# Changing an antibody Fv against a Pseudomonadota carrier domain

The target is a carrier domain-containing protein from Pseudomonadota.

Target sequence: MELAEITKTVISLARKVDEKNITLTPESALVADLGLESVQIIEFLCEVEDHFDIVIGEDSLADVVTVSDLAELVYHLSREKKL

Starting antibody Fv, numbered sequentially along each chain: VH: QVQLPESGPRLVKPSETLSLTCSVSGESISRGDQFWTWIRQHPGKGLEWIGNILYNGRTRYSPSLKTRLTISIDTSKNQFYLRLNSATAADTAVYYCARLKLVPFGGYLGYFIMDVWGQGTTVTVSS VL: DIVMTQSPLSLPVTPGEPASISCRSSQSLPPGSKHNYVDWYLQKPGQSPQLLIYLNSIRFSGVPDRFSGSGSGTYFTLKISRVEAEDVGVYYCMQALHGLRTFGQGTKVEIK

Co-folded model of the target and the binder:
């Protein structure tokens, strides 16, 4: 799956937890813009893991700020899983 | 204060199942922002992570133990459990439960830390 | 599995003097990572492990500022600027990559 499709899917999944109903772009900050709190963050990550059939390392979260950052992580993890 | 006492049989025979309970007090195990963790410490050796469970039953297991390992949770009892099948002497250890908590980290999604540990319970696998 | 190797395994110390413990991982962090996913724990005699440092350099709540962590790549260091008698115990580094947590073998710190 290409990065552009992953990005669209991440945005779609983020809308499920977006209580502010803001316009989401690849540059949207998951915490600062969407206002996700710890419960919503874990629910969102579970949705991402289930959709892409990947395991997101809890420690990798400290490098993720934006939708784009998460999409790149998903892209990388999806390729590693196949290897 | 959150406390995580471990309990279960202290002696297990080889080939039998090692079963432990972690009873969580001072906090609901149903909080959706924490994983509940098992760790063990072998005699005279270091710590080994066993696995985690989320309130909804989602688990993550150490690859070395995965084929023998089941972690389960009962939110109505505020407890989570460890089952390790086909026990051997190598499973002799002090077993700890711990809380794996998501903490804020700047504008990033966060970072998970094991901030509360149980007191530990010793399990011996011997004839 | 990622192997975390600590040095030294035994560290006799004199109160008031500095101490340093190193930890080396068998794998570096993925390319592009901005942070080092290494935590440090102390297990005092007869107690459960307690968190000291997370994300390589952040002190956990209540941890004295004489403890500090640093390092990058595959090499990480915990320093105690002035050792106190209460600092004795076994120190562990831990890393988690892709959700797989592994500990170093421990460094026993004891008073000379």
């Amino acid at each position: 799956m290409e990065l552009a499709e992953i990005t669209k899917t991440v945005i779609s999944l983020a809308r499920k937890v977006d209580e502010k109903n803001i316009t989401l772009t690849p540059e949207s900050a998951l915490v600062a813009d969407l206002g996700l709190e710890s419960v919503q963050i874990i629910e969102f990550l579970c949705e991402v893991e289930d959709h892409f059939d990947i395991v997101i390392g809890e420690d990798s979260l400290a490098d993720v700020v934006t939708v784009s950052d998460l999409a790149e992580l998903v892209y990388h993890l999806s390729r590693e899983k196949k290897l | 204060q959150v406390q995580l006492p471990e309990s279960g049989p202290r002696l297990v025979k080889p080939s039998e199942t090692l079963s432990l309970t972690c009873s969580v007090s001072g906090e609901s195990i149903s909080r959706g922002d924490q994983f509940w963790t098992w760790i063990r410490q072998h005699p005279g050796k270091g710590l080994e992570w066993i696995g985690n469970i989320l309130y909804n039953g989602r688990t993550r297991y150490s690859p070395s133990l995965k084929t023998r390992l089941t972690i389960s949770i009962d939110t109505s009892k505020n407890q989570f459990y460890l089952r390790l099948n086909s026990a051997t002497a190598a499973d002799t250890a002090v077993y700890y439960c711990a809380r794996l908590k998501l903490v804020p980290f700047g504008g990033y999604l966060g970072y998970f830390i094991m901030d509360v540990w149980g007191q530990g319970t010793t399990v011996t696998v011997s004839s | 599995d990622i192997v975390m190797t600590q040095s030294p395994l035994s560290l006799p110390v004199t109160p008031g003097e500095p101490a340093s413990i190193s930890c080396r991982s068998s794998q570096s962090l993925p390319p592009g990572s901005k942070h080092n996913y290494v935590d440090w724990y102390l297990q005092k005699p007869g107690q459960s492990p307690q968190l000291l440092i997370y994300l390589n350099s952040i002190r956990f709540s209540g941890v004295p500022d004489r403890f500090s962590g640093s390092g990058s790549g595959t090499y990480f260091t915990l320093k105690i600027s002035r050792v106190e008698a209460e600092d004795v115990g076994v120190y562990y580094c831990m890393q988690a990559l892709h959700g797989l947590r592994t500990f170093g073998q421990g460094t026993k710190v004891e008073i000379k």

Every structure and effect here comes from a computer prediction, with nothing measured in a lab.

## Light-chain G99A

Light-chain G99, in CDR-L3, grazes the target's G57 and E58. What does an added methyl group do?

Computed binding holds about level, so the starting design stays the reference, the best design so far. Alanine also brushes the target's V55, while two hydrogen bonds elsewhere drop out.

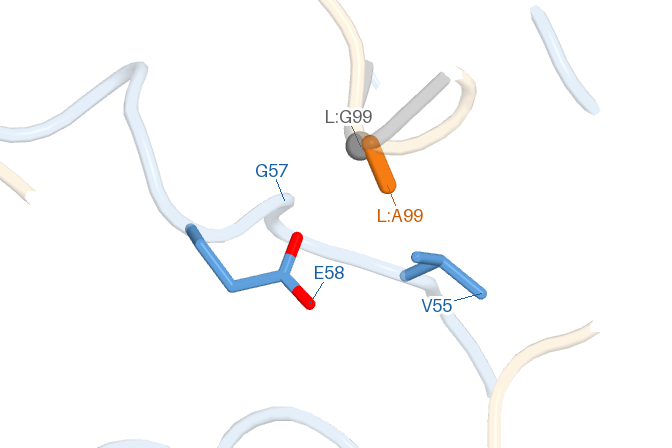
Light-chain G99A, with the old residue in gray, the new in orange and target V55, G57 and E58 in blue. Only one of the repeated predictions is pictured each time, with dashes for its possible hydrogen bonds; the description keeps to bonds found in a majority of the models.

## Heavy-chain G110P

Heavy-chain G110, in CDR-H3, shares a backbone hydrogen bond with the target's A62. How does proline fare here?

The predicted loss is large, and the antibody can no longer be placed reliably. Proline has no backbone NH to donate and restricts how the loop bends, either of which could disrupt the pairing.

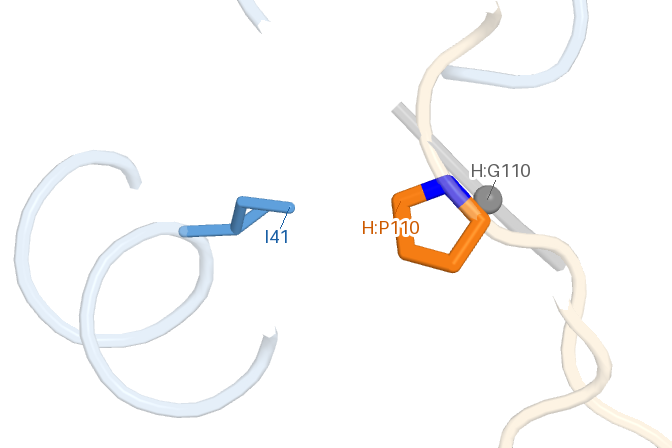
Heavy-chain G110P beside target I41.

## Heavy-chain D33E, G107Q and G110S

Heavy-chain D33, in CDR-H1, hydrogen-bonds to the target's S38 and touches its V39. In CDR-H3, G107 skims target V31, V64 and V65, and G110 pairs with target A62. What if all three grow?

Predicted affinity falls sharply. E33 keeps V39 but loses S38, Q107 rests against V65, and S110 retains the backbone bond. Light-chain H35 loses its own bond to A62. The missing bonds or a less flexible loop could be responsible, but no single change can be blamed.

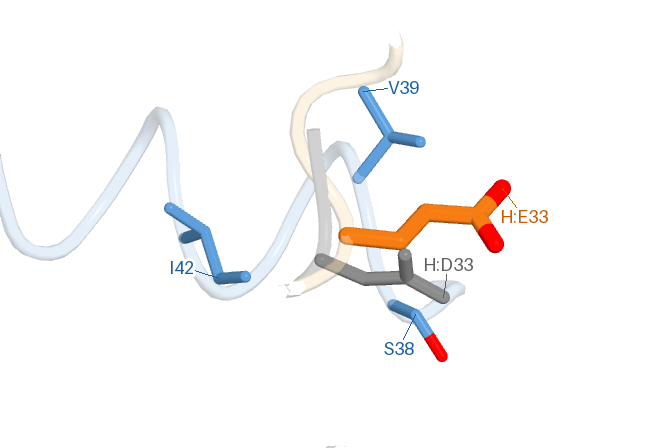
Heavy-chain D33E with target S38, V39 and I42.

## Heavy-chain Y108W and G110N

Heavy-chain Y108 lies along the target from A62 to V65, next to the bond between heavy-chain G110 and A62. What comes of tryptophan and asparagine here?

The modelled interface deteriorates badly, leaving no dependable binding arrangement. Both changes add bulk to CDR-H3, so crowding is plausible, though there are no contacts to confirm it.

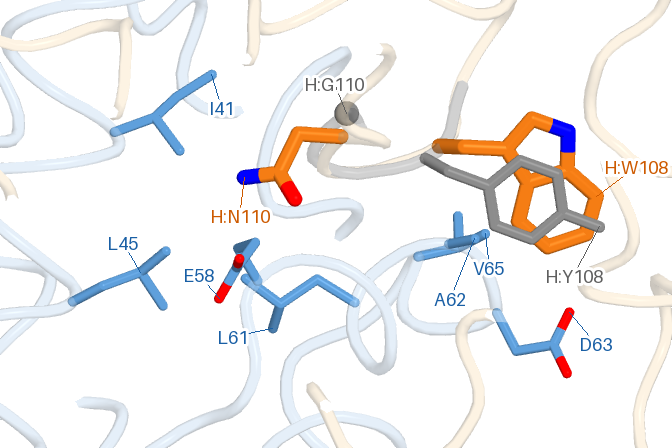
Heavy-chain Y108W and G110N with target residues including I41, L61, A62 and V65.

## Heavy-chain G32N and Y55D, light-chain G99A

These residues make only glancing contact with the target: heavy-chain G32 with V39 and I42, heavy-chain Y55 with E43, and light-chain G99 with G57 and E58. Does changing them matter?

Computed binding goes down. N32 settles against V39, A99 remains marginal and D55 has no lasting partner. Heavy-chain R60 also loses its links to target I56 and E58. Since G99A alone is about neutral, suspicion falls on the heavy-chain pair, and an aspartate near the acidic E43 may be repelled.

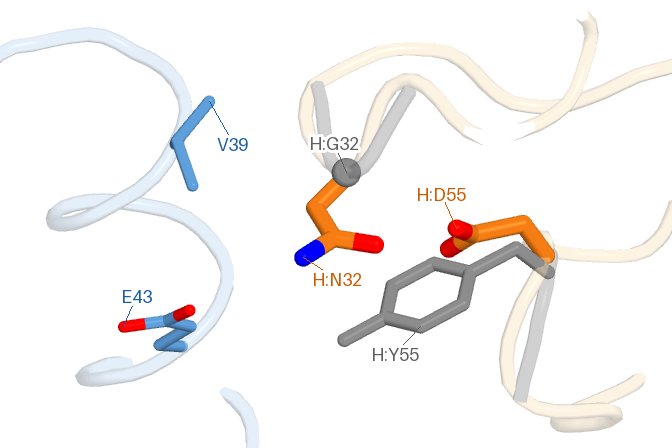
Heavy-chain G32N and Y55D with target V39 and E43.

## Heavy-chain R60V and F112S

Heavy-chain R60, in CDR-H2, forms salt bridges with the target's E49 and E58 and also contacts its V55 and I56. Heavy-chain F112 sits against target I42, E58 and L61. How do two smaller residues compare?

The predicted effect is strongly negative, and the model cannot settle on a complex. Removing a positive charge and an aromatic ring together probably costs both salt bridges and hydrophobic packing, in unknown shares.

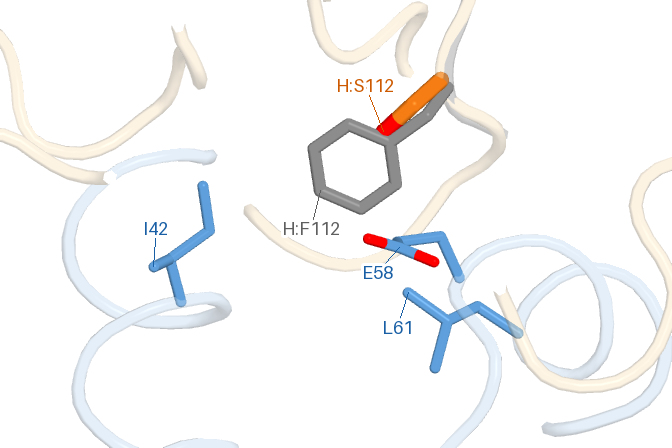
Heavy-chain F112S, laid onto the reference's pose, with target I42, E58 and L61.

## Heavy-chain Y108L

What happens when heavy-chain Y108 alone changes, trading the ring that covers target A62 through V65 for leucine?

Computed binding drops steeply. L108 reaches target L30, I41, L45 and V64 and forms backbone bonds with L61 and V64. That is largely the job of heavy-chain L109, which now loses its L30 contact and its bond to V64. The loop appears to slip by one residue, perhaps because the neighboring leucines compete for one hydrophobic pocket.

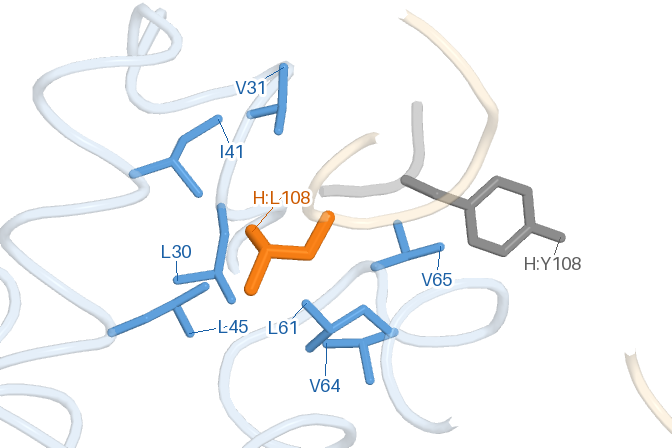
Heavy-chain Y108L with target residues including L30, I41, L45 and V64.

## Heavy-chain D33Y, L54M and Y108F

In the heavy chain, D33 meets target S38 and V39, L54 leans on target I42, and Y108 covers target A62 through V65. How do tyrosine, methionine and phenylalanine do in their places?

The variant takes a large predicted loss. With no trustworthy placement on the target, contacts cannot say which change is responsible.

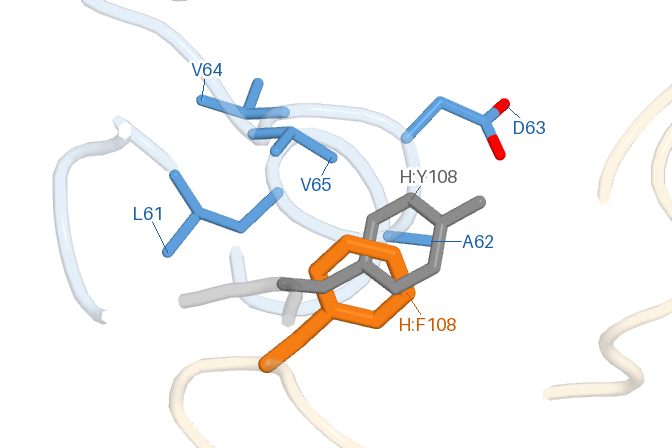
Heavy-chain Y108F with target L61 through V65.

## Heavy-chain Y108G

Glycine at heavy-chain 108 removes the whole side chain that lies on target A62 through V65. Which way does the prediction move?

Predicted affinity rises, and this variant becomes the reference. G108 only skims the target, but other heavy-chain contacts shift: F35 meets target G57, N52 meets target E58, and R60 trades its salt bridge with target E49 for one with D59. Every variant with a bulky replacement at 108 fares much worse, so glycine may give the loop room to settle without competing with heavy-chain L109.

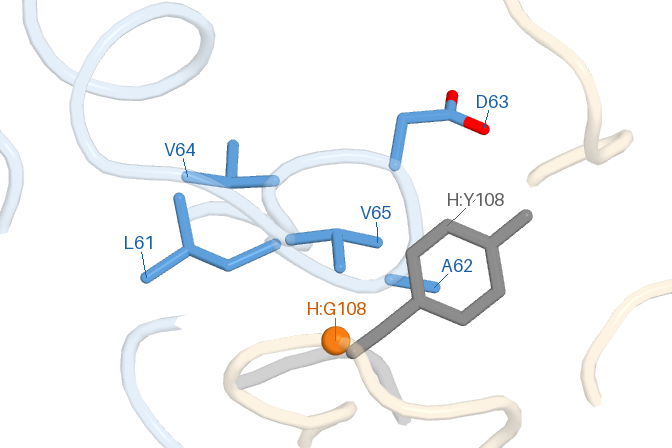
Heavy-chain Y108G with target L61 through V65.

## Heavy-chain D33N and L102H, light-chain G32Y

Heavy-chain D33 hydrogen-bonds to the target's S38, and heavy-chain L102 touches its S38, I41 and I42. Light-chain G32, in CDR-L1, has no regular partner. What do an amide, a histidine and a tyrosine bring?

The modelled interface improves, and all three changes join the reference. H102 takes over the S38 hydrogen bond as N33 recedes. Y32 lies against target L73 and H76 and hydrogen-bonds to E80. Reaching this additional helical surface is a plausible source of the gain, as is shedding a negative charge near an acidic target, but neither is tested alone.

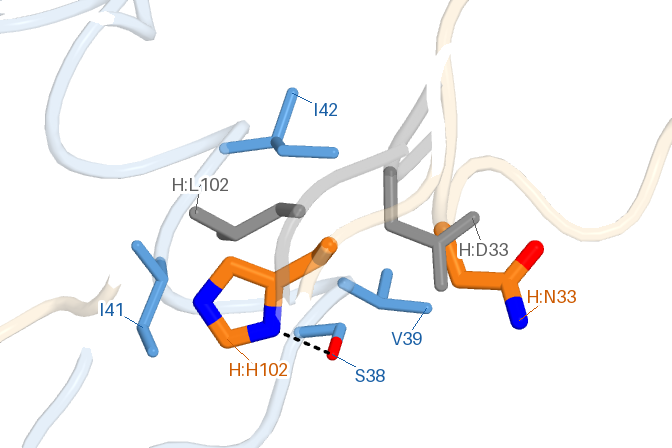
Heavy-chain L102H and D33N with target S38, V39, I41 and I42.

## Light-chain Y37P

Light-chain Y37 rests on target D59, S60 and A62, with hydrogen bonds to D63 and the S60 backbone. What does proline do to this part of CDR-L1?

Predicted affinity scarcely moves, and the reference keeps its tyrosine. P37 touches only D59, while heavy-chain L109 gains a backbone bond to target L61. That may compensate in part, but the contacts do not really explain why so much can be lost so cheaply.

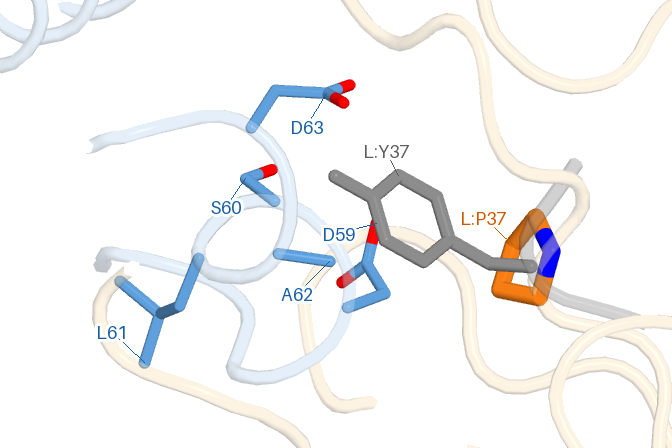
Light-chain Y37P with target D59 through D63.

## Heavy-chain G110Y

Heavy-chain G110 still holds the target's A62 through its backbone. With glycine now at 108, how does a tyrosine at 110 fare?

Computed binding goes down a long way. Y110 keeps the backbone bond and reaches target I41, but heavy-chain H102, F35 and Y111 lose links to target S38, I42 and D59, respectively. Together with the proline result, this suggests that the loop needs glycine's small size or backbone freedom here.

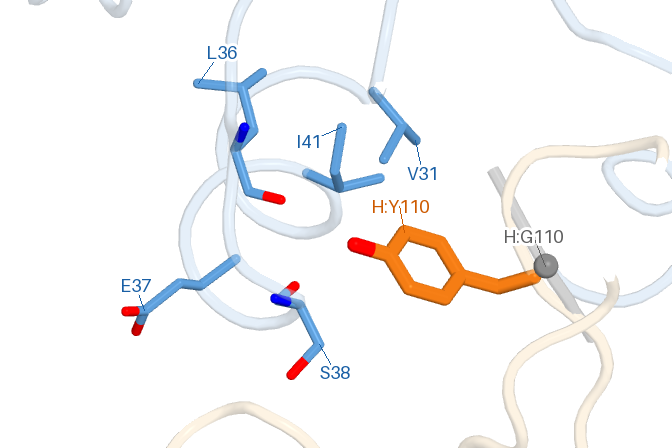
Heavy-chain G110Y with target residues including L36, S38 and I41.

## Heavy-chain N52S and R60Y, light-chain Y32F

Heavy-chain N52 hydrogen-bonds to target E58, and heavy-chain R60 pairs with target E49 and E58. Light-chain Y32 touches target L73 and H76 and bonds to E80. What follows from altering all three polar groups?

The result is a predicted loss. S52 keeps the E58 bond, and Y60 hydrogen-bonds to E49 while touching target V55 and G57, but the arginine's salt bridges are gone. F32 keeps its packing and gives up E80. The lost charge, the lost hydroxyl or both probably account for the decline.

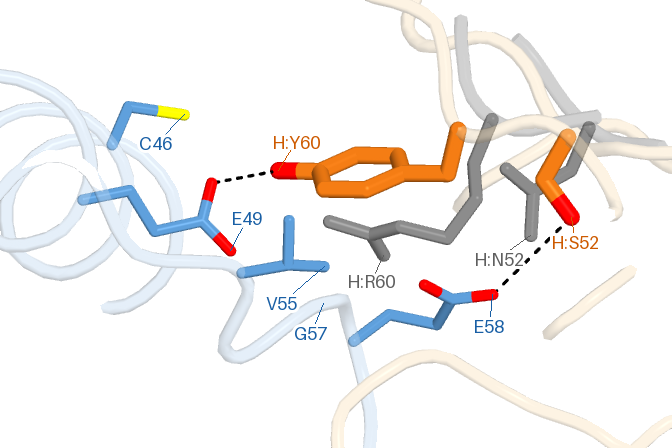
Heavy-chain R60Y and N52S with target C46, E49, V55, G57 and E58.

## Light-chain H98Q

Light-chain H98, in CDR-L3, uses its backbone to hydrogen-bond with target D59 and S60. Does glutamine make a difference?

The predicted effect is roughly neutral, so the change is not carried forward. Q98 keeps the D59 bond but not the one to S60. A position that works through its backbone may care little about this swap.

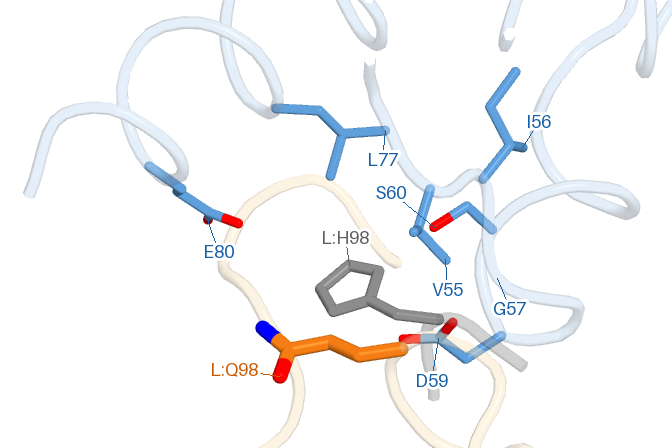
Light-chain H98Q with target residues including I56, D59 and S60.

## Heavy-chain H102F and light-chain Y32G

Heavy-chain H102 bonds to target S38, and light-chain Y32 spans target L73, H76 and E80. What if the first becomes phenylalanine and the second returns to glycine?

Predicted affinity falls. F102 sits against target S38 and I41, and heavy-chain N33 picks up the S38 hydrogen bond, but G32 loses hold of the helix. Since S38 still has a partner, the missing tyrosine is the likelier cause, though the two changes are not separated.

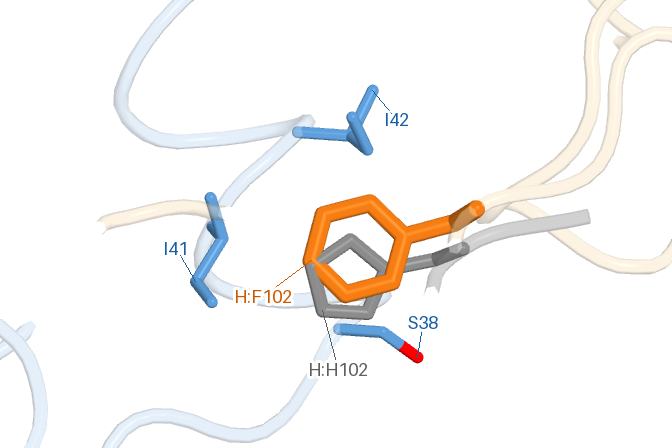
Heavy-chain H102F with target S38, I41 and I42.

## Heavy-chain G110F and F112M, light-chain Y32V

Heavy-chain G110 pairs with target A62, heavy-chain F112 presses on target I42 and E58, and light-chain Y32 lies on the helix carrying target H76. How does adding one ring and removing two play out?

The modelled interface deteriorates severely, and no convincing complex emerges. Replacing G110 could be enough, judging by the other variants there, but the two lost rings may contribute.

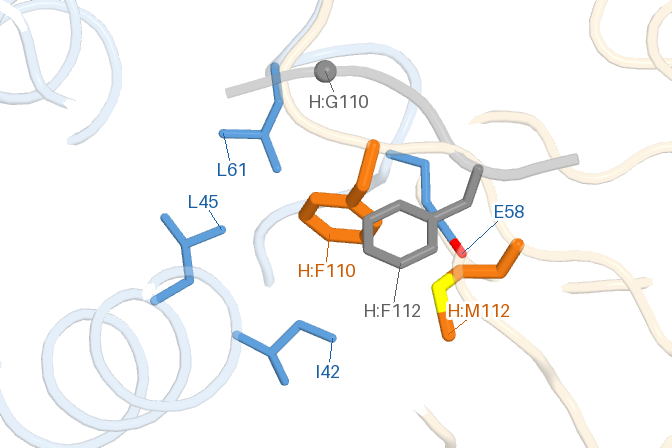
Heavy-chain G110F and F112M with target I42, L45, E58 and L61.

## Heavy-chain F35I and light-chain N56D

Heavy-chain F35, in CDR-H1, touches target I42 and E58, while light-chain N56, in CDR-L2, makes no consistent contact. What do isoleucine and aspartate do here?

Computed binding goes up, and both changes enter the reference. I35 keeps only E58, and D56 still has no steady partner. Elsewhere, heavy-chain Y55 gains a hydrogen bond to target E43, and heavy-chain L100 leaves E58. The smaller residue at 35 may let CDR-H2 sit closer, but neither change is isolated, and the contacts show no role for D56.

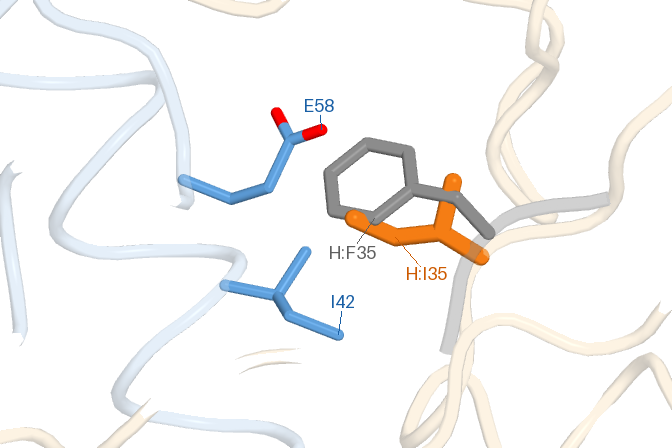
Heavy-chain F35I with target I42 and E58.

## The resulting design

That last reference is the best design overall, with a confidently modelled interface and a large predicted gain over the start. It carries heavy-chain D33N, F35I, L102H and Y108G, plus light-chain G32Y and N56D.

Final sequences: VH: QVQLPESGPRLVKPSETLSLTCSVSGESISRGNQIWTWIRQHPGKGLEWIGNILYNGRTRYSPSLKTRLTISIDTSKNQFYLRLNSATAADTAVYYCARLKHVPFGGGLGYFIMDVWGQGTTVTVSS VL: DIVMTQSPLSLPVTPGEPASISCRSSQSLPPYSKHNYVDWYLQKPGQSPQLLIYLDSIRFSGVPDRFSGSGSGTYFTLKISRVEAEDVGVYYCMQALHGLRTFGQGTKVEIK

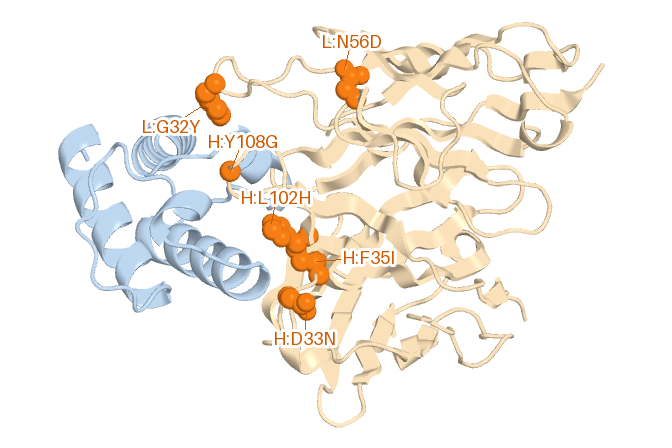
The whole final complex, with the target in pale blue, the antibody in pale orange and side chains that differ from the start as orange spheres.

## What this target wants from a binder

The predictions favor a CDR-H3 with glycine on both sides of heavy-chain L109. The leucine fits among target L30, I41, L61 and V64, while the loop's backbone pairs with target A62 and V64. Glycine at heavy-chain 108 and 110 has the firmest support, because single changes test both positions.

They also favor positive and polar side chains facing the target's acids. Heavy-chain R58 and R60 and light-chain R101 form salt bridges across target E49, D50 and E58, while heavy-chain N52 and Y55 hydrogen-bond to target E58 and E43. Hydrophobic heavy-chain L54 and F112 cover target I42. Grouped changes suggest, less firmly, a hydrogen-bonding histidine at heavy-chain 102 for target S38, isoleucine at heavy-chain 35, and tyrosine at light-chain 32 for target L73, H76 and E80.

The predictions argue against replacing heavy-chain G110 or putting leucine at heavy-chain 108. Variants that remove heavy-chain R60 or F112, or put an acid at heavy-chain 55, also lose computed binding, though always alongside other changes. Light-chain 37, 98 and 99 tolerate the single changes tried but offer no predicted gain.